# A nanobody against a Spiribacter restriction endonuclease

An arginine projects from a strand of this Spiribacter restriction endonuclease, offering a binder both a positive charge and a long aliphatic stem. Nearby lie a partly hydrophobic strand and two helices bearing further arginines. Nothing here comes from an assay: all structures and outcomes are model predictions.

Target, possibly one domain of the enzyme: MTLNQFIRAVKRMYRAYNKMQHQWRVMQTEKHETGEDFEHWVAAQLRKHGWATKVTPARGDNGIDVIAKKNGRVAGIQCKRYTAKVGNKPVQEILAAQAFHELDILAVVTTVGYTPSARELASRTGVMLLLDTQLSRL

Starting nanobody: QVQLVQSGGGLVQAGGSLRLSCAASVRLALNARLGWYRQAPGKQRELVADIINGSSTNYADSGKGRFTISRDNAKNTVYLQMNRLKPEDTAVYYCHAQTNVVDDDDAWGQGTQVTVSS

Predicted structure:
């Protein structure tokens, strides 16, 4: 096996792994019947982690789906039930919501994952990007 | 990759004070969660304090009222001021920066020994 053949094999395995992870995340997304179901589920999980939560009305809080409070801190959370990776828009929306709320923590939560550009924007702005399995990190 | 470099530990008598410093290799976002953990021999690493946005602070009960966390954005540095130190505060202290990205590991400082003699 040549070095080039080895590199190609590793790349194929990585692509296969990523595709399988994506399909699994899509299947987990389909367990939530609606976006409102996902928002309430996220709020319930955060309560298990000691947060006091409020799910906001669909038209209410300028791109915040869940408000969570713990230890004197306020988190604004945008929940995205998608079958595809989340792009920049939810990151931009939660940043803009900060202008209308005093938030200590800005987060997006999804079931699938994030695009490279969303990751870069979040890294520069400090927005937390979470999967639904990572709510303990909030 | 963020590197955190610590300084300021050492030996101090009970009732004394120390200030720990932690400098980051790159500029950290204003809303990054930065903090201090400690680990005494035979114990698990525990949170001491953290700070968000340079102003939102959280303290473990063990140091509440005695310890103050602060951040100097211009120097890209986070501090832990520890007053009225007790022998129970003896531990290795670690600086921490929480990553905002799901796949990246958090950053940890190298650790600094704080020893409080009675």
């Amino acid at each position: 096996m040549t070095l080039n053949q080895f590199i190609r094999a590793v790349k194929r395995m990585y692509r296969a792994y990523n595709k399988m992870q994506h399909q699994w995340r899509v299947m987990q997304t389909e367990k939530h019947e609606t976006g409102e179901d996902f928002e309430h589920w996220v709020a319930a999980q955060l309560r298990k982690h000691g947060w006091a939560t409020k799910v906001t009305p669909a038209r209410g809080d300028n791109g915040i789906d869940v408000i969570a409070k713990k230890n004197g801190r306020v988190a604004g959370i945008q929940c995205k039930r998608y079958t595809a990776k989340v792009g920049n828009k939810p990151v931009q929306e939660i940043l803009a919501a900060q202008a209308f709320h005093e938030l200590d923590i800005l987060a997006v939560v999804t079931t699938v994952g994030y695009t490279p550009s969303a990751r870069e924007l979040a890294s520069r702005t400090g927005v937390m990007l979470l999967l639904d399995t990572q709510l303990s990190r909030l | 990759q963020v590197q955190l470099v610590q300084s300021g530990g050492g030996l101090v008598q009970a009732g004394g004070s120390l200030r720990l410093s932690c400098a980051a290799s790159v500029r950290l976002a204003l809303n990054a969660r930065l903090g201090w953990y400690r680990q005494a021999p035979g114990k698990q690493r525990e949170l001491v304090a953290d700070i968000i946005n340079g102003s939102s602070t959280n303290y473990a009960d063990s140091g509440k009222g005695r310890f103050t966390i602060s951040r100097d954005n211009a120097k890209n540095t986070v501090y832990l001021q520890m007053n009225r130190l007790k022998p129970e505060d003896t531990a290795v202290y670690y600086c921490h920066a929480q990553t905002n990205v799901v796949d990246d590991d958090d950053a940890w400082g190298q650790g600094t020994q704080v020893t409080v003699s009675s």

Numbering is sequential along each chain, not by an antibody scheme. That strand arginine is target Arg73, which pairs with Asp50 and packs against Ile52 of the binder's CDR2. In CDR1, Asn31 rests on target Gly126. In CDR3, Val102 meets target Tyr114, Leu129 and Leu130, while Asp103 and Asp106 form salt bridges with target Arg119 and Arg137, respectively.

Substitutions are always in the binder, and each variant is compared with its parent, the best design so far.

## 1. Ile52 to Val, Thr57 to Gly

This variant is inferior by the score, so the starting design remains the parent. Ile52 covers target Arg73 and Ile105, whereas the shorter valine packs against Met128 instead. Binder Ser55 takes over Ser56's side-chain hydrogen bond to Arg73. Position 57 only grazes that arginine either way, though glycine may loosen the loop.

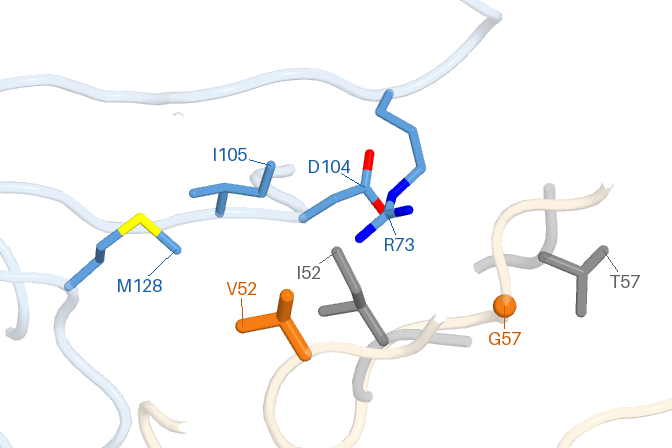
Ile52 to Val and Thr57 to Gly near target Arg73, Ile105 and Met128, with old side chains gray, new ones orange and target residues blue. These views use one predicted model apiece and draw its polar contacts as dashes; the discussion ignores those that don't recur across predictions.

## 2. Asn100 to Phe, Val101 to Thr

The pair scores as superior and becomes the parent. Neither original residue holds a steady contact. Phe100 now lies against target Met128, Leu130 and Arg137, and its backbone hydrogen-bonds to that of Leu129. Thr101 only brushes the surface, so an aromatic ring covering hydrophobic side chains is the likelier explanation, although it is not tested alone.

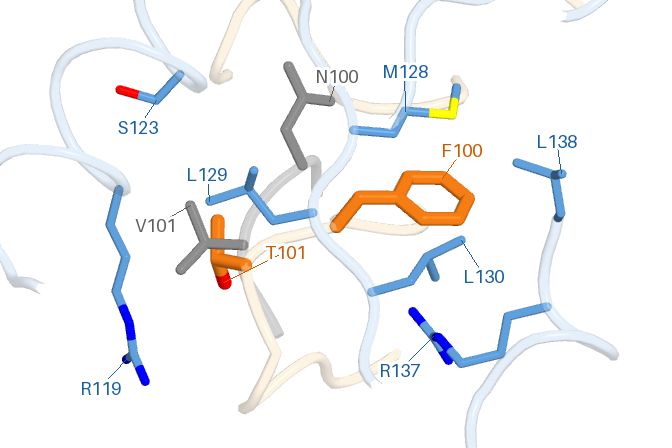
Asn100 to Phe and Val101 to Thr beside target Met128, Leu129, Leu130 and Arg137.

## 3. Asn31 to Val, Asp50 to Glu

The result is far inferior by the score and is set aside. The model cannot place this variant with confidence. In the parent, Asn31 packs along target Gly126 to Met128 and hydrogen-bonds to the Val127 backbone, which a valine side chain cannot do. Glutamate keeps Asp50's charge, but its extra length may misalign the salt bridge to target Arg73.

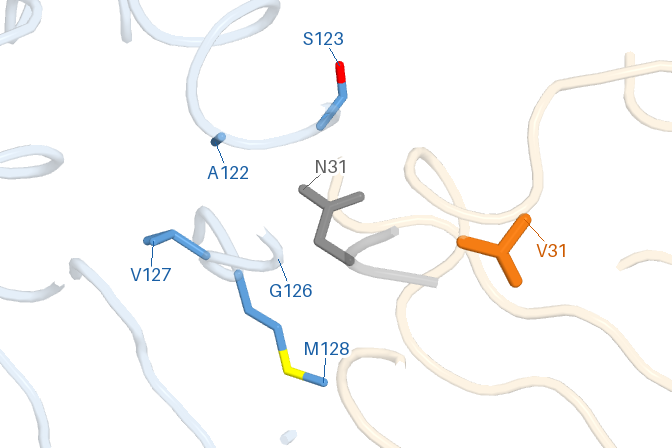
Asn31 to Val, overlaid on the parent's pose, near target Gly126, Val127 and Met128.

## 4. Gln98 to Leu, Val102 to Gly

Superior by the score, these substitutions are both carried forward. Leu98 exchanges glutamine's hydrogen bond to the target Arg137 backbone for packing against that residue. Gly102 gives up valine's contacts with target Tyr114, Leu129 and Leu131 but gains a backbone-to-backbone hydrogen bond with Leu129. A closer main-chain fit may outweigh both the lost packing and the loss of binder Asp106's salt bridge.

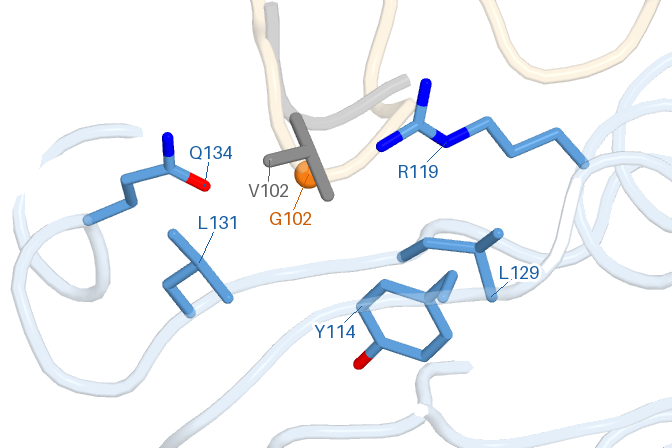
Val102 to Gly beside target Tyr114, Leu129, Leu131 and Gln134.

## 5. Ala29 to Pro, Leu30 to Gly

The score rates this variant inferior, and the parent stays. Ala29 packs against target Ser123, and Leu30 hydrogen-bonds to it, backbone to backbone. Proline makes only glancing contact and glycine nothing steady, suggesting that CDR1 sits less well on this helix.

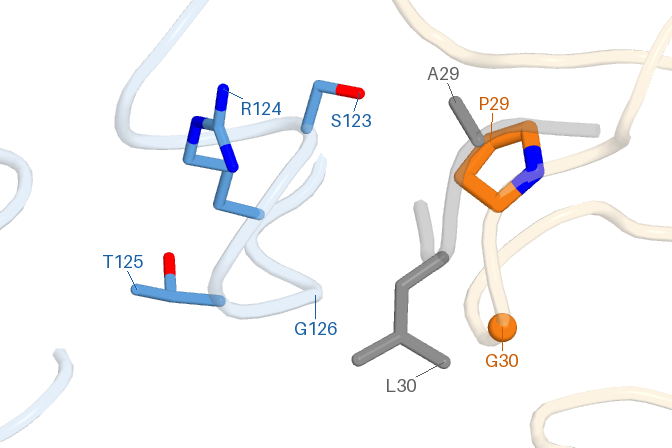
Ala29 to Pro and Leu30 to Gly near target Ser123 and Arg124.

## 6. Leu30 to Gly, Ile52 to Thr

This combination is far inferior by the score and is dropped. Gly30 keeps the bond to target Ser123 here, so glycine does not necessarily break it. The clearer change is at 52, where small, polar threonine loses isoleucine's packing on target Arg73, Ile105 and Met128. That patch probably needs a fuller hydrophobic cover.

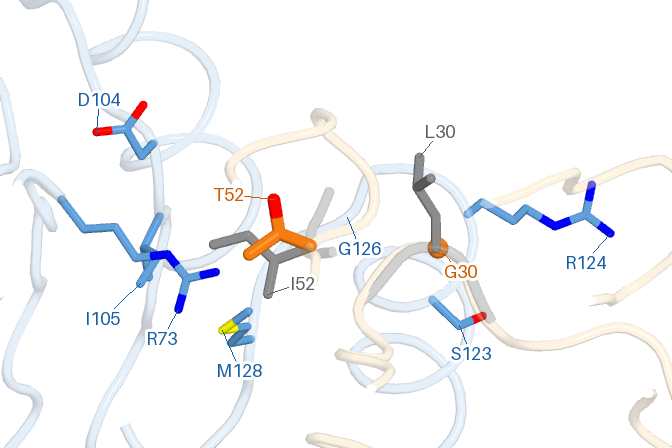
Ile52 to Thr and Leu30 to Gly with target Arg73, Ile105, Ser123 and Met128.

## 7. Asn31 to Val, Arg33 to Ser

The variant scores as far inferior and is not kept. No reliable pose emerges. The substitutions remove two side chains that hydrogen-bond to the target backbone, Asn31 at Val127 and Arg33 at Arg137. Both Val31 variants lack a dependable pose, which implicates the asparagine without isolating it.

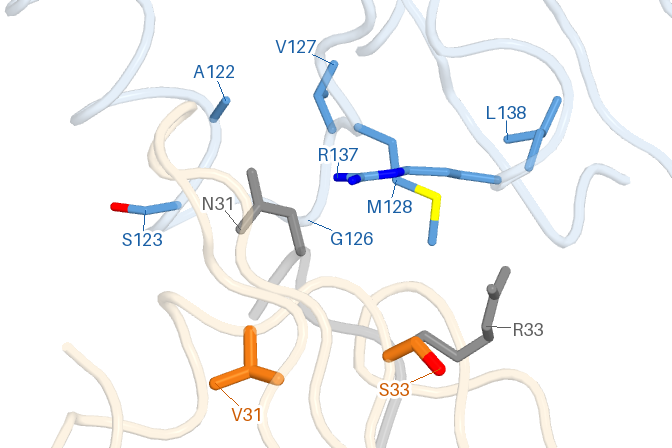
Asn31 to Val and Arg33 to Ser, overlaid on the parent's pose, near target Val127, Met128 and Arg137.

## 8. Ala29 to Pro, Arg33 to Met

By the score this pair is inferior, leaving the parent in place. Pro29 still packs against target Ser123 this time. Methionine has much of arginine's reach but no side-chain donor, so the hydrogen bond to the target Arg137 backbone disappears, a plausible source of the decline.

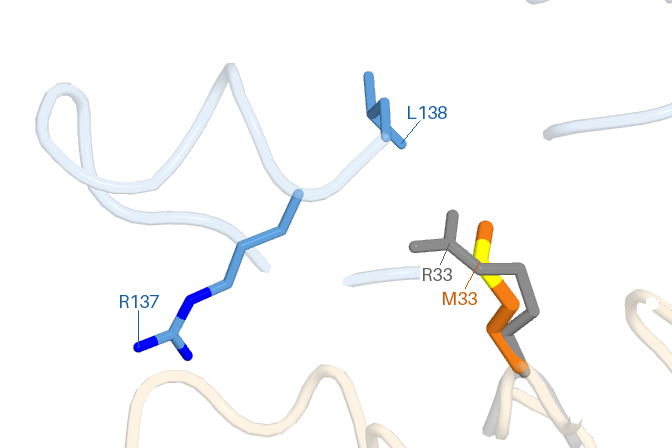
Arg33 to Met near target Arg137 and Leu138.

## 9. Ala29 to Glu, Leu30 to Gln

An inferior score rules this variant out. Both contacts with target Ser123 survive, and Gln30 adds packing against Arg124. The contacts therefore do not explain the result.

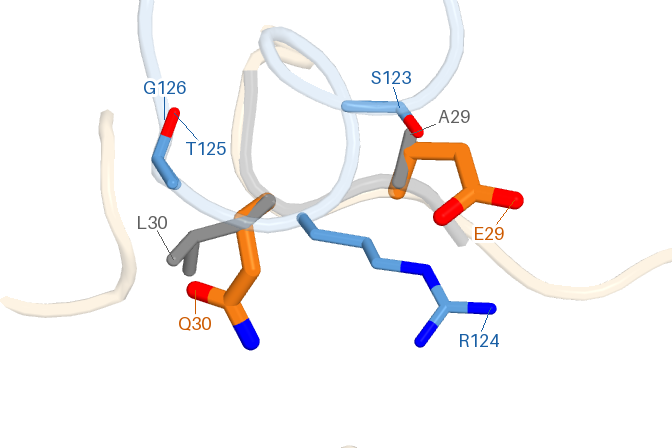
Ala29 to Glu and Leu30 to Gln beside target Ser123 and Arg124.

## 10. Thr101 to Val, Asp104 to Gln

This variant is inferior by the score, so the parent stands. Neutral glutamine loses the salt bridge from binder Asp104 to target Arg137, although binder Asp106 forms one in its place. Position 101 stays at the margin of the interface with either side chain.

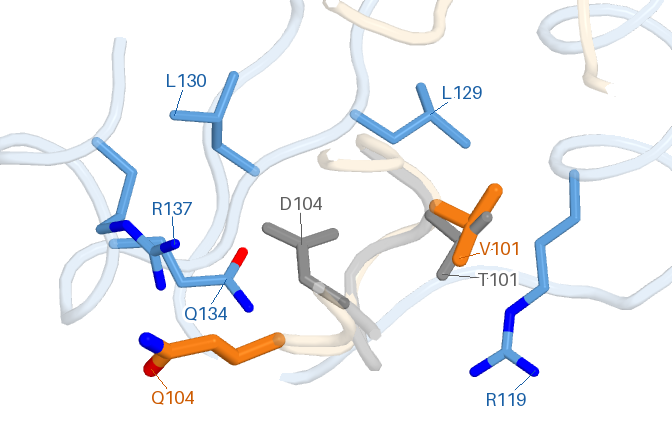
Thr101 to Val and Asp104 to Gln near target Arg119, Leu129 and Arg137.

## 11. Asn31 to Ser, Leu98 to Trp

The two together score as inferior and are discarded. Ser31 still lies along target Gly126 to Met128 but loses the Ala122 contact and the hydrogen bond to Val127, probably because it is too short. Trp98 packs against target Arg137 as leucine does, with no new partner for its extra bulk.

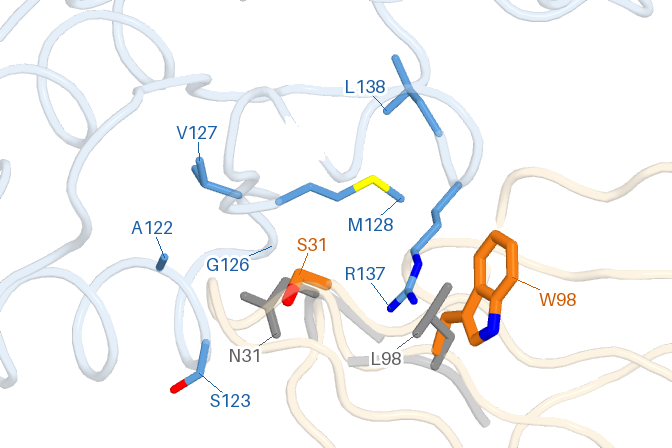
Asn31 to Ser and Leu98 to Trp with target Ala122, Val127, Met128 and Arg137.

## 12. Asn58 to Tyr, Asp104 to Gln

The score is essentially level, and the parent is retained. Tyr58 packs against target Asn71, which asparagine only skims. Binder Asp106 again takes over the salt bridge to target Arg137. Comparison with variant 10 suggests either that Val101 is costly there or that Tyr58 offsets a cost of Gln104 here.

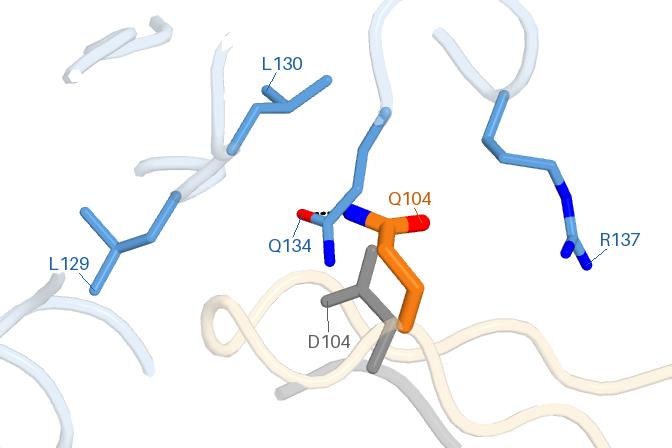
Asp104 to Gln near target Gln134 and Arg137.

## 13. Ser55 to Gly, Asp106 to Glu

This variant is superior by the score and becomes the parent. Neither position contacts the target steadily before or after, and binder Asn31 loses its packing on target Val127. An effect on loop conformation is possible, but the contacts offer no explanation.

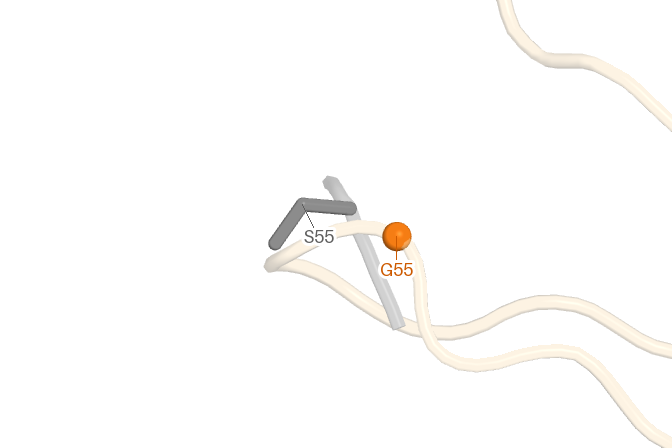
Ser55 to Gly, with no target residue close enough to be drawn.

## 14. Ile52 to Arg, Phe100 to Gly

The outcome is far inferior by the score, and neither substitution is kept. The model finds no convincing pose. Glycine removes the ring that covers target Met128, Leu130, Arg137 and Leu138, while Arg52 would put positive charge beside target Arg73. Either could disrupt the interface.

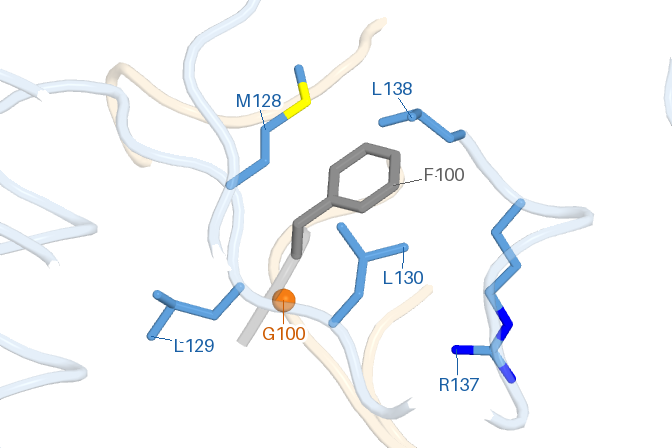
Phe100 to Gly, overlaid on the parent's pose, near target Met128, Leu130, Arg137 and Leu138.

## 15. Leu98 to Thr, Phe100 to Tyr

Far inferior by the score, this pair leaves the parent unchanged. Thr98 loses leucine's packing against target Arg137. Tyr100 keeps most of phenylalanine's contacts and adds a hydrogen bond to the Arg137 backbone, but no longer packs on Leu138. The extra bond apparently cannot compensate for reduced hydrophobic contact.

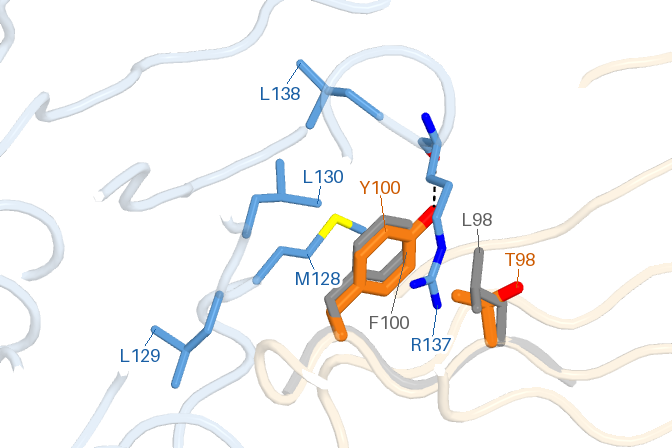
Leu98 to Thr and Phe100 to Tyr beside target Met128, Leu130, Arg137 and Leu138.

## 16. Asn31 to Met, Ile52 to Leu

The score places this variant far below the parent, which stays. The pose shifts: Met31 holds none of asparagine's contacts, and binder Ala29 and Leu30 come away from target Ser123. Leu52 keeps target Arg73, Asp104 and Ile105 but loses Met128. The spread of these losses suggests that Asn31 helps position CDR1 as a whole.

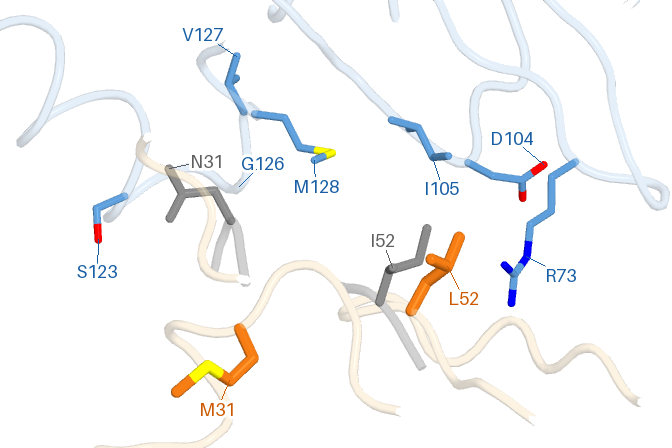
Asn31 to Met and Ile52 to Leu with target Arg73, Ile105, Val127 and Met128.

## 17. Arg33 to Tyr, Leu98 to Ala

This variant scores as far inferior and is not adopted. Tyr33 loses the hydrogen bond to the target Arg137 backbone, and Ala98 scarcely reaches that residue. Binder Leu30 also loses its packing on target Arg124 and Thr125, so weakening the contacts around Arg137 may unsettle CDR1 too.

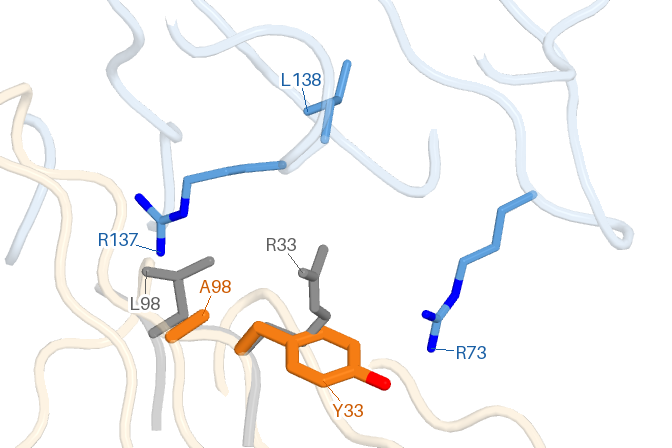
Arg33 to Tyr and Leu98 to Ala near target Arg73, Arg137 and Leu138.

## The resulting design

The best design is variant 13, far superior to the start by the score and with a confidently predicted interface. It carries Gly55, Leu98, Phe100, Thr101, Gly102 and Glu106.

Final nanobody: QVQLVQSGGGLVQAGGSLRLSCAASVRLALNARLGWYRQAPGKQRELVADIINGGSTNYADSGKGRFTISRDNAKNTVYLQMNRLKPEDTAVYYCHALTFTGDDDEAWGQGTQVTVSS

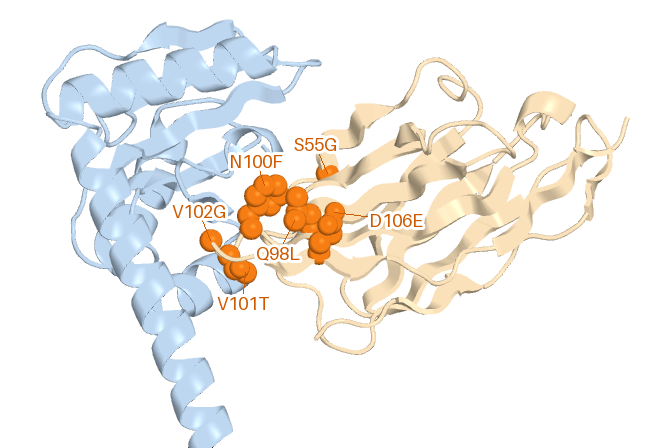
The final complex, with the target pale blue, the binder pale orange and side chains that differ from the start as orange spheres.

## What this target wants

The predictions favor hydrophobic cover around target Met128, flanked by hydrogen bonds to the target backbone. Because substitutions came in pairs, individual preferences remain inferences.

In CDR3, that means phenylalanine at 100 over target Met128, Leu130 and Leu138, leucine at 98 against Arg137, and glycine at 102, whose backbone joins that of 100 in bonding to Leu129. A nearby acidic residue pairs with Arg137. In CDR2, Ile52 bridges target Arg73, Ile105 and Met128, while Asp50 and Ser56 give Arg73 polar partners. In CDR1, Asn31 and Arg33 bond to the backbones of target Val127 and Arg137, with Ala29 and Leu30 seated on Ser123.

The predictions argue against replacing Asn31 or Arg33, against small or charged residues at 52, and against small side chains at 98 or glycine at 100. Even conservative changes, such as leucine at 52 or tyrosine at 100, appear only in far inferior variants.